# A minibinder against a helical patch on a PAS domain-containing protein

An arginine projects from a helix of the target, a PAS domain-containing protein, placing a positive charge beside a patch of prolines and leucines. A 63-residue minibinder directed at this site was altered one change at a time. Structures and binding outcomes alike came from prediction, and nothing was measured.

Target sequence: MSVSAQRQPAADRHPNLVRLDAVRAAARQARMRAFLDYYTSMHPAGRLPARGDFDPLHIPRLLPHLMLVDVDRSSTAGLRFRVRVAGEYVTAATLPALAGRWLDEIDPAEYDTAVMIAARRSVAESGLLDHGYGRSAARFRLDFANLEYAHCPLAEDGETVSHILSFYQSEAFLRAD

Starting binder: MSRRERERALRAFLRDVKRLVKAWRRDGSQTAKEALYQAAYDYDREMPDDDGLGMIILIWLLA

Computed backbone of the complex, before any changes:
Amino acid sequence: MSVSAQRQPAADRHPNLVRLDAVRAAARQARMRAFLDYYTSMHPAGRLPARGDFDPLHIPRLLPHLMLVDVDRSSTAGLRFRVRVAGEYVTAATLPALAGRWLDEIDPAEYDTAVMIAARRSVAESGLLDHGYGRSAARFRLDFANLEYAHCPLAEDGETVSHILSFYQSEAFLRAD
Amino acid sequence: MSRRERERALRAFLRDVKRLVKAWRRDGSQTAKEALYQAAYDYDREMPDDDGLGMIILIWLLA
Repeated sequence: MSVSAQRQPAADRHPNLVRLDAVRAAARQARMRAFLDYYTSMHPAGRLPARGDFDPLHIPRLLPHLMLVDVDRSSTAGLRFRVRVAGEYVTAATLPALAGRWLDEIDPAEYDTAVMIAARRSVAESGLLDHGYGRSAARFRLDFANLEYAHCPLAEDGETVSHILSFYQSEAFLRAD
Repeated sequence: MSRRERERALRAFLRDVKRLVKAWRRDGSQTAKEALYQAAYDYDREMPDDDGLGMIILIWLLA
């Protein structure tokens, strides 16, 4: 039984940890729960975790499900997001690699980039993780029609979101067939 | 290959790459970087059911 959920009263904990308690309770799938447990373990009580707090060797079998983007704040047109890493589960073998690409420059025929940007903008602006269920942004990945997803903030200075670490998992009942 | 055998192979791989990443980050050793890529290729050849996990791990370590 996890003790962390009972140890995190709202008064002295970062708002993202409070949000994380609710999201962990709502998470459906085993790999999503494992990811959220790891993200909780790297999250300091009073600040957002930094990119350097993330150790991929703690969750090696979850890495294919992850995507990491940089949050760029230098543009006068607003926040931009650049893919740093995307796991193989996130990208289809038939698509060009996402790594290195700006979300606002990806062909919308390949991915629903408006959805990808809006979700990450929300996290970057609030500093609160986003969790939910929805269709895959990859327009050709119809076998991933329903996903459980999480978008988790990272902040080099503990406050201003500098990266977003995302986890994706197809719905279990769709995969059991 | 059994689940236990796969996990043991993964743990051995992780120990090797952790050591090599430290060496590479310490002084930029090209030999260590080449050994990292070789280890990932070897893992992927030996563990085809993991769908390229060796290279995936390396990509995350170098990012």

In the starting model, that arginine, target Arg61, formed salt bridges with binder Glu7 and Asp50. Along the binder's first helix, Leu10 lay against target Pro60 and Arg61, Leu14 against Pro60, and Lys18 against Leu57. Its third helix presented Leu53, Ile56, Ile57, Trp60 and Leu61 to a largely nonpolar surface.

## The patch around target Leu57 and Pro60

The first step, Leu14Lys, was expected to reduce affinity. Binder Leu14 had rested on target Pro60, whereas the lysine lay against target Leu57 and hydrogen-bonded to its backbone. That bond apparently did not repay the loss of nonpolar contact with the proline ring, and the starting design remained the running best.

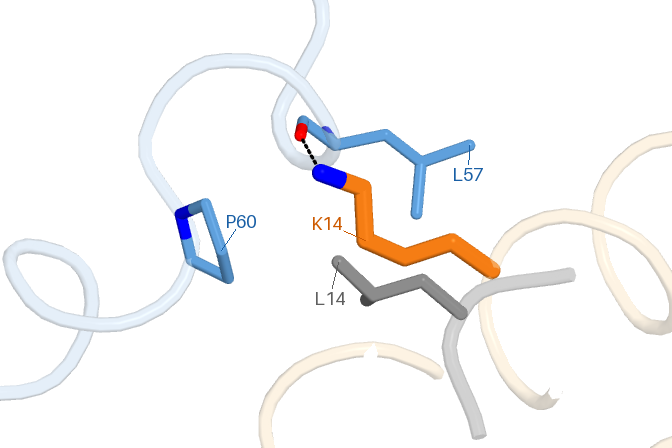
Leu14Lys beside target Leu57 and Pro60, with the old side chain gray, the new one orange and target residues blue. In every panel, a dashed line is a polar contact in that particular model; the description keeps to bonds found in a majority of the models.

Ile57Lys, in the third helix, was predicted to reduce affinity greatly. The isoleucine had covered target Pro60 and Leu63, and the variant could not be placed reliably on the target. A charge probably suited this nonpolar spot poorly, and the change was dropped.

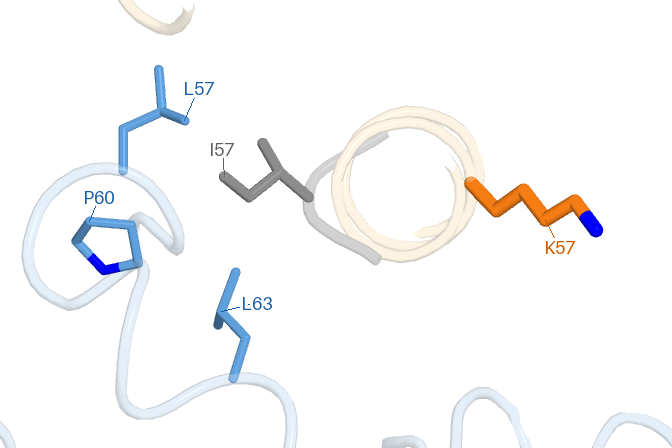
Ile57Lys, laid onto the earlier design's pose, with target Leu57, Pro60 and Leu63.

Lys18Arg, in the first helix, was expected to enhance affinity. The arginine kept the lysine's contact with target Leu57 and added a salt bridge to target Asp55, while binder Leu14 also gained contact with that leucine. Arginine's longer reach and broad charged tip plausibly brought the carboxylate within range. This variant became the running best.

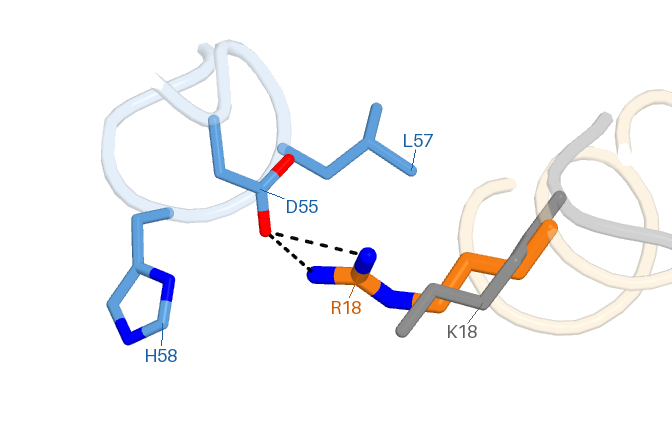
Lys18Arg with target Asp55, Leu57 and His58.

## Around target Arg61

With Tyr43Phe, in the second helix, predicted affinity was reduced. The tyrosine had only grazed target Arg61, and phenylalanine made no lasting contact. The hydroxyl may have helped near the charge, although so faint a contact explained little. Tyrosine was retained.

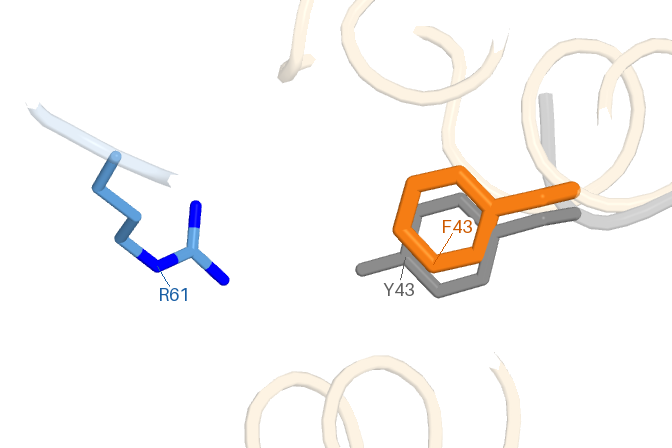
Tyr43Phe near target Arg61.

Glu7Gln was expected to reduce affinity and was set aside. Glutamine resembles glutamate in size but lacks its charge, and the first helix lost its salt bridge to target Arg61. A backbone hydrogen bond between binder Ala63 and target Arg51 also disappeared. The charge seemed to be what this position contributed.

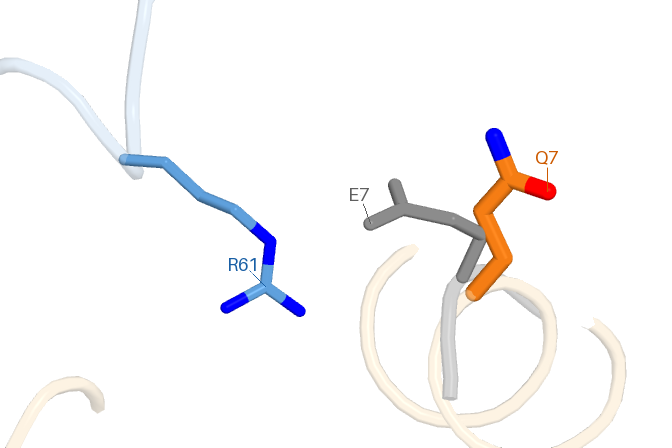
Glu7Gln beside target Arg61.

For Asp50Asn, in the loop before the third helix, the prediction was a large reduction in affinity. The salt bridge to target Arg61 dwindled to a glancing contact, again suggesting that a neutral amide could not stand in for a carboxylate. The aspartate stayed.

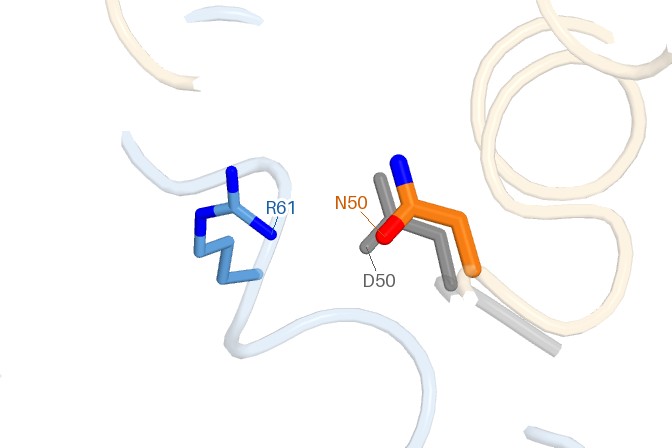
Asp50Asn with target Arg61.

## The binder's scaffold

Asp27Tyr was expected to leave affinity about the same. Neither side chain at this loop position engaged the target consistently, and the change was not carried forward.

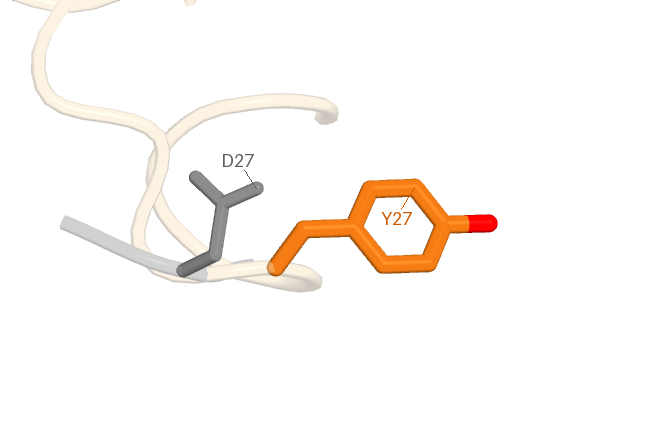
Asp27Tyr, with no target residue close enough to draw.

Ala39Leu, in the second helix, made little difference to predicted affinity. Like alanine, the larger leucine found no stable partner on the target, so the running best stood.

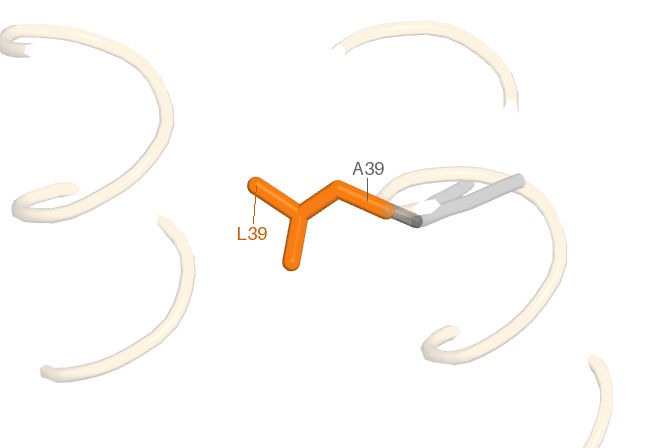
Ala39Leu, with no target residue in drawing range.

## Binder position 57 and the nonpolar patch

Ile57Tyr was expected to reduce affinity sharply. Where isoleucine had fitted against target Pro60 and Leu63, tyrosine left the binder without a dependable bound arrangement. Its ring may have been too bulky, or its hydroxyl too polar, and it was rejected.

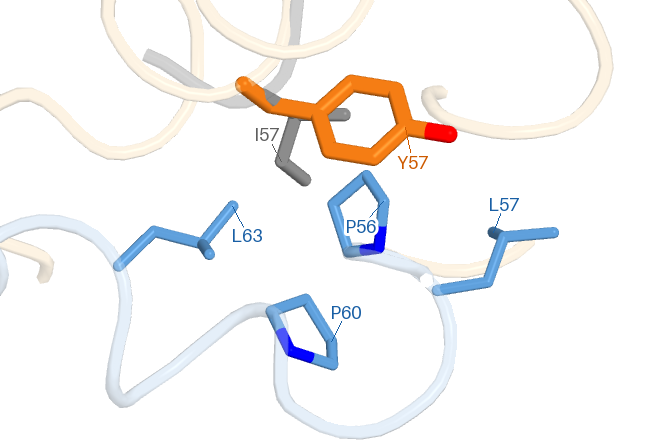
Ile57Tyr with target Pro56, Leu57, Pro60 and Leu63.

Ile57Thr brought a large predicted reduction in affinity. Threonine is branched like isoleucine but smaller and polar, and it lost target Pro60 while only brushing target Leu57 and Leu63. Together with lysine and tyrosine, it pointed to a need for a well-fitted, wholly nonpolar side chain. Isoleucine was kept.

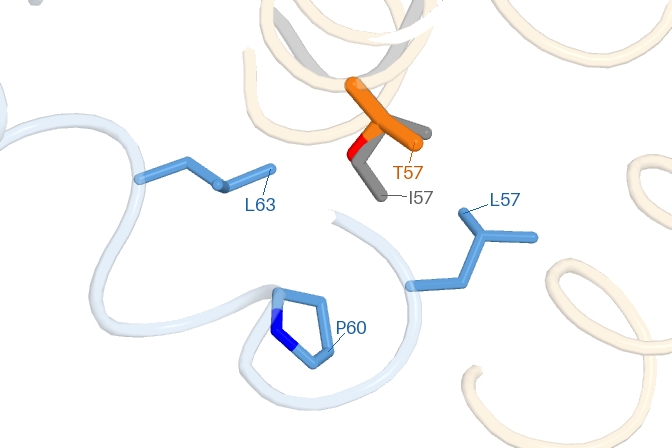
Ile57Thr with target Leu57, Pro60 and Leu63.

## The edge from target Asp55 to Leu57

Arg18Met was expected to reduce affinity. Methionine preserved the contact with target Leu57 but could not form the salt bridge to target Asp55. This supported the inference that arginine's advantage lay in its charged tip, and arginine remained.

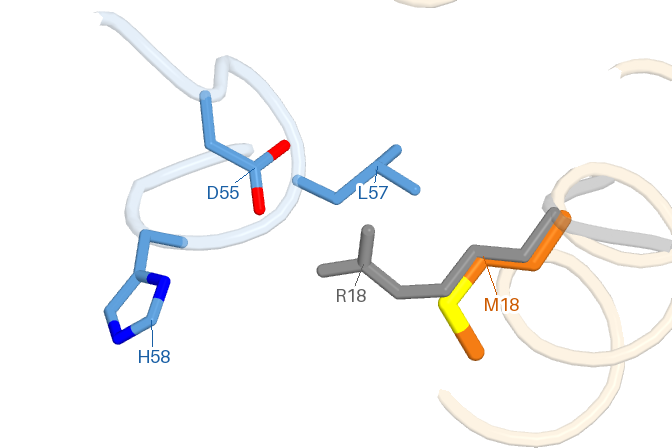
Arg18Met with target Asp55, Leu57 and His58.

Leu61Ala, near the end of the third helix, was expected to enhance affinity. The leucine had leaned on target Pro56 and Leu57, which alanine scarcely reached. Elsewhere, binder Leu53 gained contact with target Pro64, and binder Ile57 lost contact with target Leu63. A smaller side chain may have let the helix settle differently, though the contacts did not clearly explain the gain. The change joined Lys18Arg in the running best.

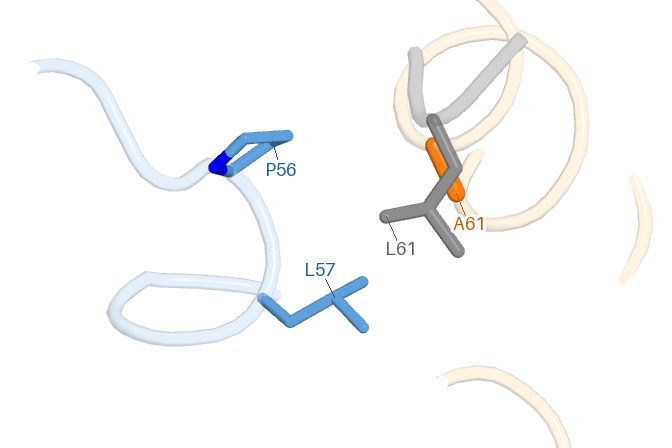
Leu61Ala beside target Pro56 and Leu57.

## The second helix and the loop after it

Asp50Ser reduced predicted affinity and was discarded. Serine gave up the salt bridge to target Arg61, binder Leu10 came away from target Pro60 and Arg61, and binder Leu53 from target Pro64. Both neutral replacements thus argued for a negative charge here. The contacts did not reveal why serine cost less than asparagine, which had been tried on an earlier running best.

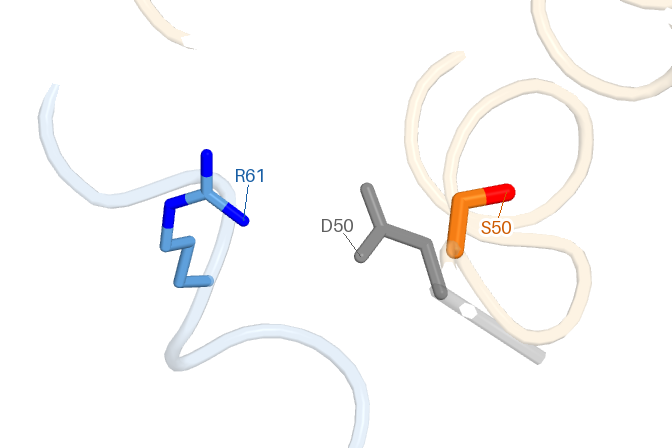
Asp50Ser near target Arg61.

After Thr31Ala, affinity was expected to be essentially unchanged. This second-helix position had no persistent contact with the target in either form, and threonine was retained.

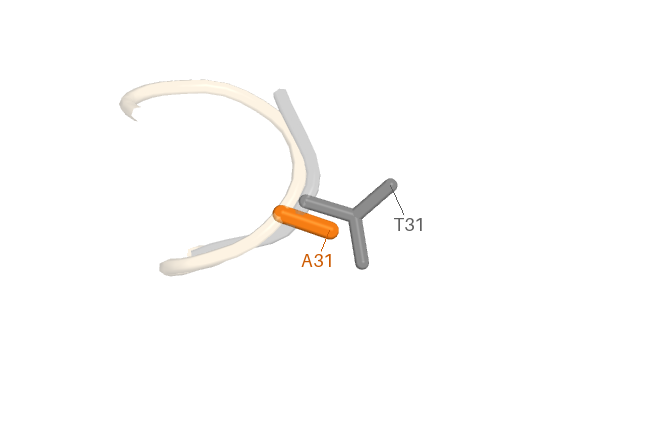
Thr31Ala, with no target residue near enough to show.

Asp51Gly had no appreciable effect on predicted affinity and was not adopted. Neither loop residue held on to the target, although binder Leu10 lost its contact with target Pro60.

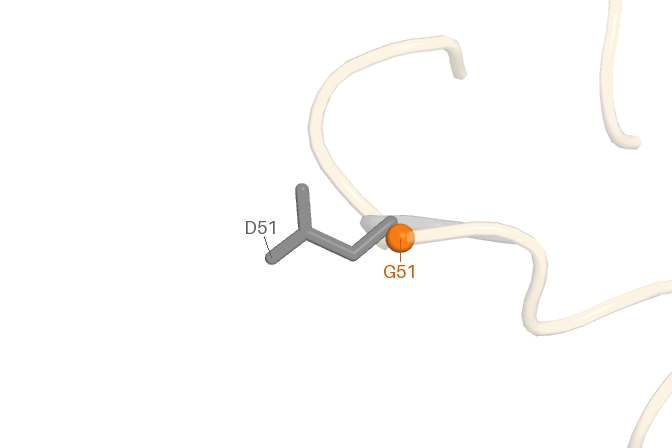
Asp51Gly, with no target residue close enough to appear.

Asp49Glu was predicted to leave affinity much as it was, and the running best stayed. The longer acid, like the shorter, found no regular partner on the target. Among the loop's adjacent aspartates, only binder Asp50 appeared to be placed for a salt bridge.

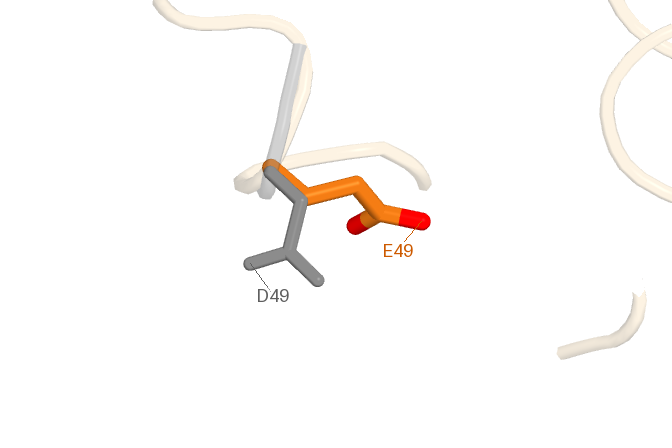
Asp49Glu, with no target residue near enough to draw.

## Along the third helix

Leu53Pro was expected to reduce affinity severely and was rejected. The leucine had lain against target Arg61 and Pro64, and proline kept neither contact. Target Arg61 also lost its contact with binder Leu10 and its salt bridge with binder Asp50. Proline restricts the backbone and lacks an amide hydrogen, so it may have distorted the helix and adjoining loop as well as removing nonpolar surface.

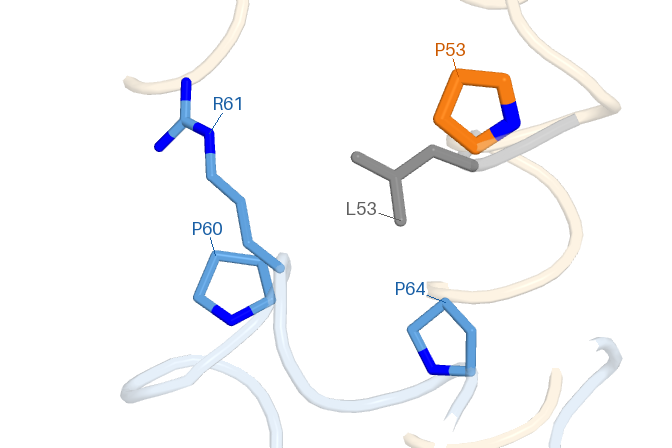
Leu53Pro with target Pro60, Arg61 and Pro64.

Ala61Lys greatly reduced predicted affinity. Alanine had lightly touched target Pro56 and Leu57, whereas lysine made a backbone hydrogen bond to target Arg51 as the binder shifted position. Binder Leu58 now met target Leu63 and Pro64, and binder Ile59 met target Leu57. Meanwhile, binder Leu10, Leu53 and Ile56 parted from target Arg61, Pro64 and Leu63, respectively. A long, charged side chain seemed to fit the earlier arrangement poorly, and alanine stayed.

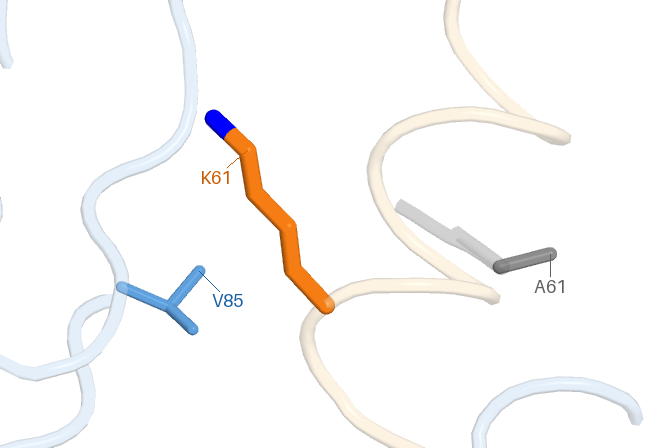
Ala61Lys with target Val85, the old binder laid onto the new pose.

## What the target wants from a binder

The best design overall carried Lys18Arg/Leu61Ala. Its interface was modelled with confidence, and its predicted affinity was greatly enhanced over the start.

Final binder: MSRRERERALRAFLRDVRRLVKAWRRDGSQTAKEALYQAAYDYDREMPDDDGLGMIILIWALA

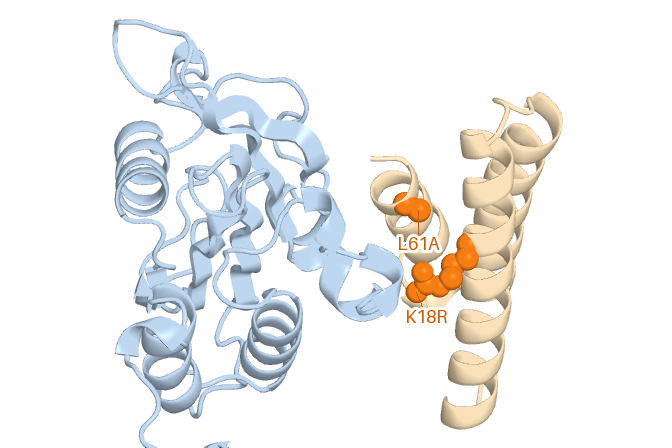
The whole final complex, with the target pale blue, the binder pale orange and the Lys18Arg/Leu61Ala side chains as orange spheres.

The predictions favored a nonpolar core flanked by matched charges. Binder Trp60 lay among target Phe54, Pro56, Leu63, Leu66, Met67, Leu68, Val85 and Leu165, and hydrogen-bonded to the backbone of target Leu63. It was never varied, nor were binder Leu10, Val17 and Ile56, so their value was inferred from contacts alone. Among the tested binder positions, the models preferred aliphatic Leu14 and Ile57 over target Pro60, and Leu53 against target Arg61 and Pro64.

Around that core, they favored acids at binder positions 7 and 50 to meet target Arg61, arginine at 18 to reach target Asp55, tyrosine over phenylalanine at 43, and a small alanine at 61. Changes away from the interface offered no predicted gain. The predictions argued against neutralizing the salt bridges, putting polar or charged groups on the nonpolar patch, and introducing proline at binder position 53 or lysine at 61.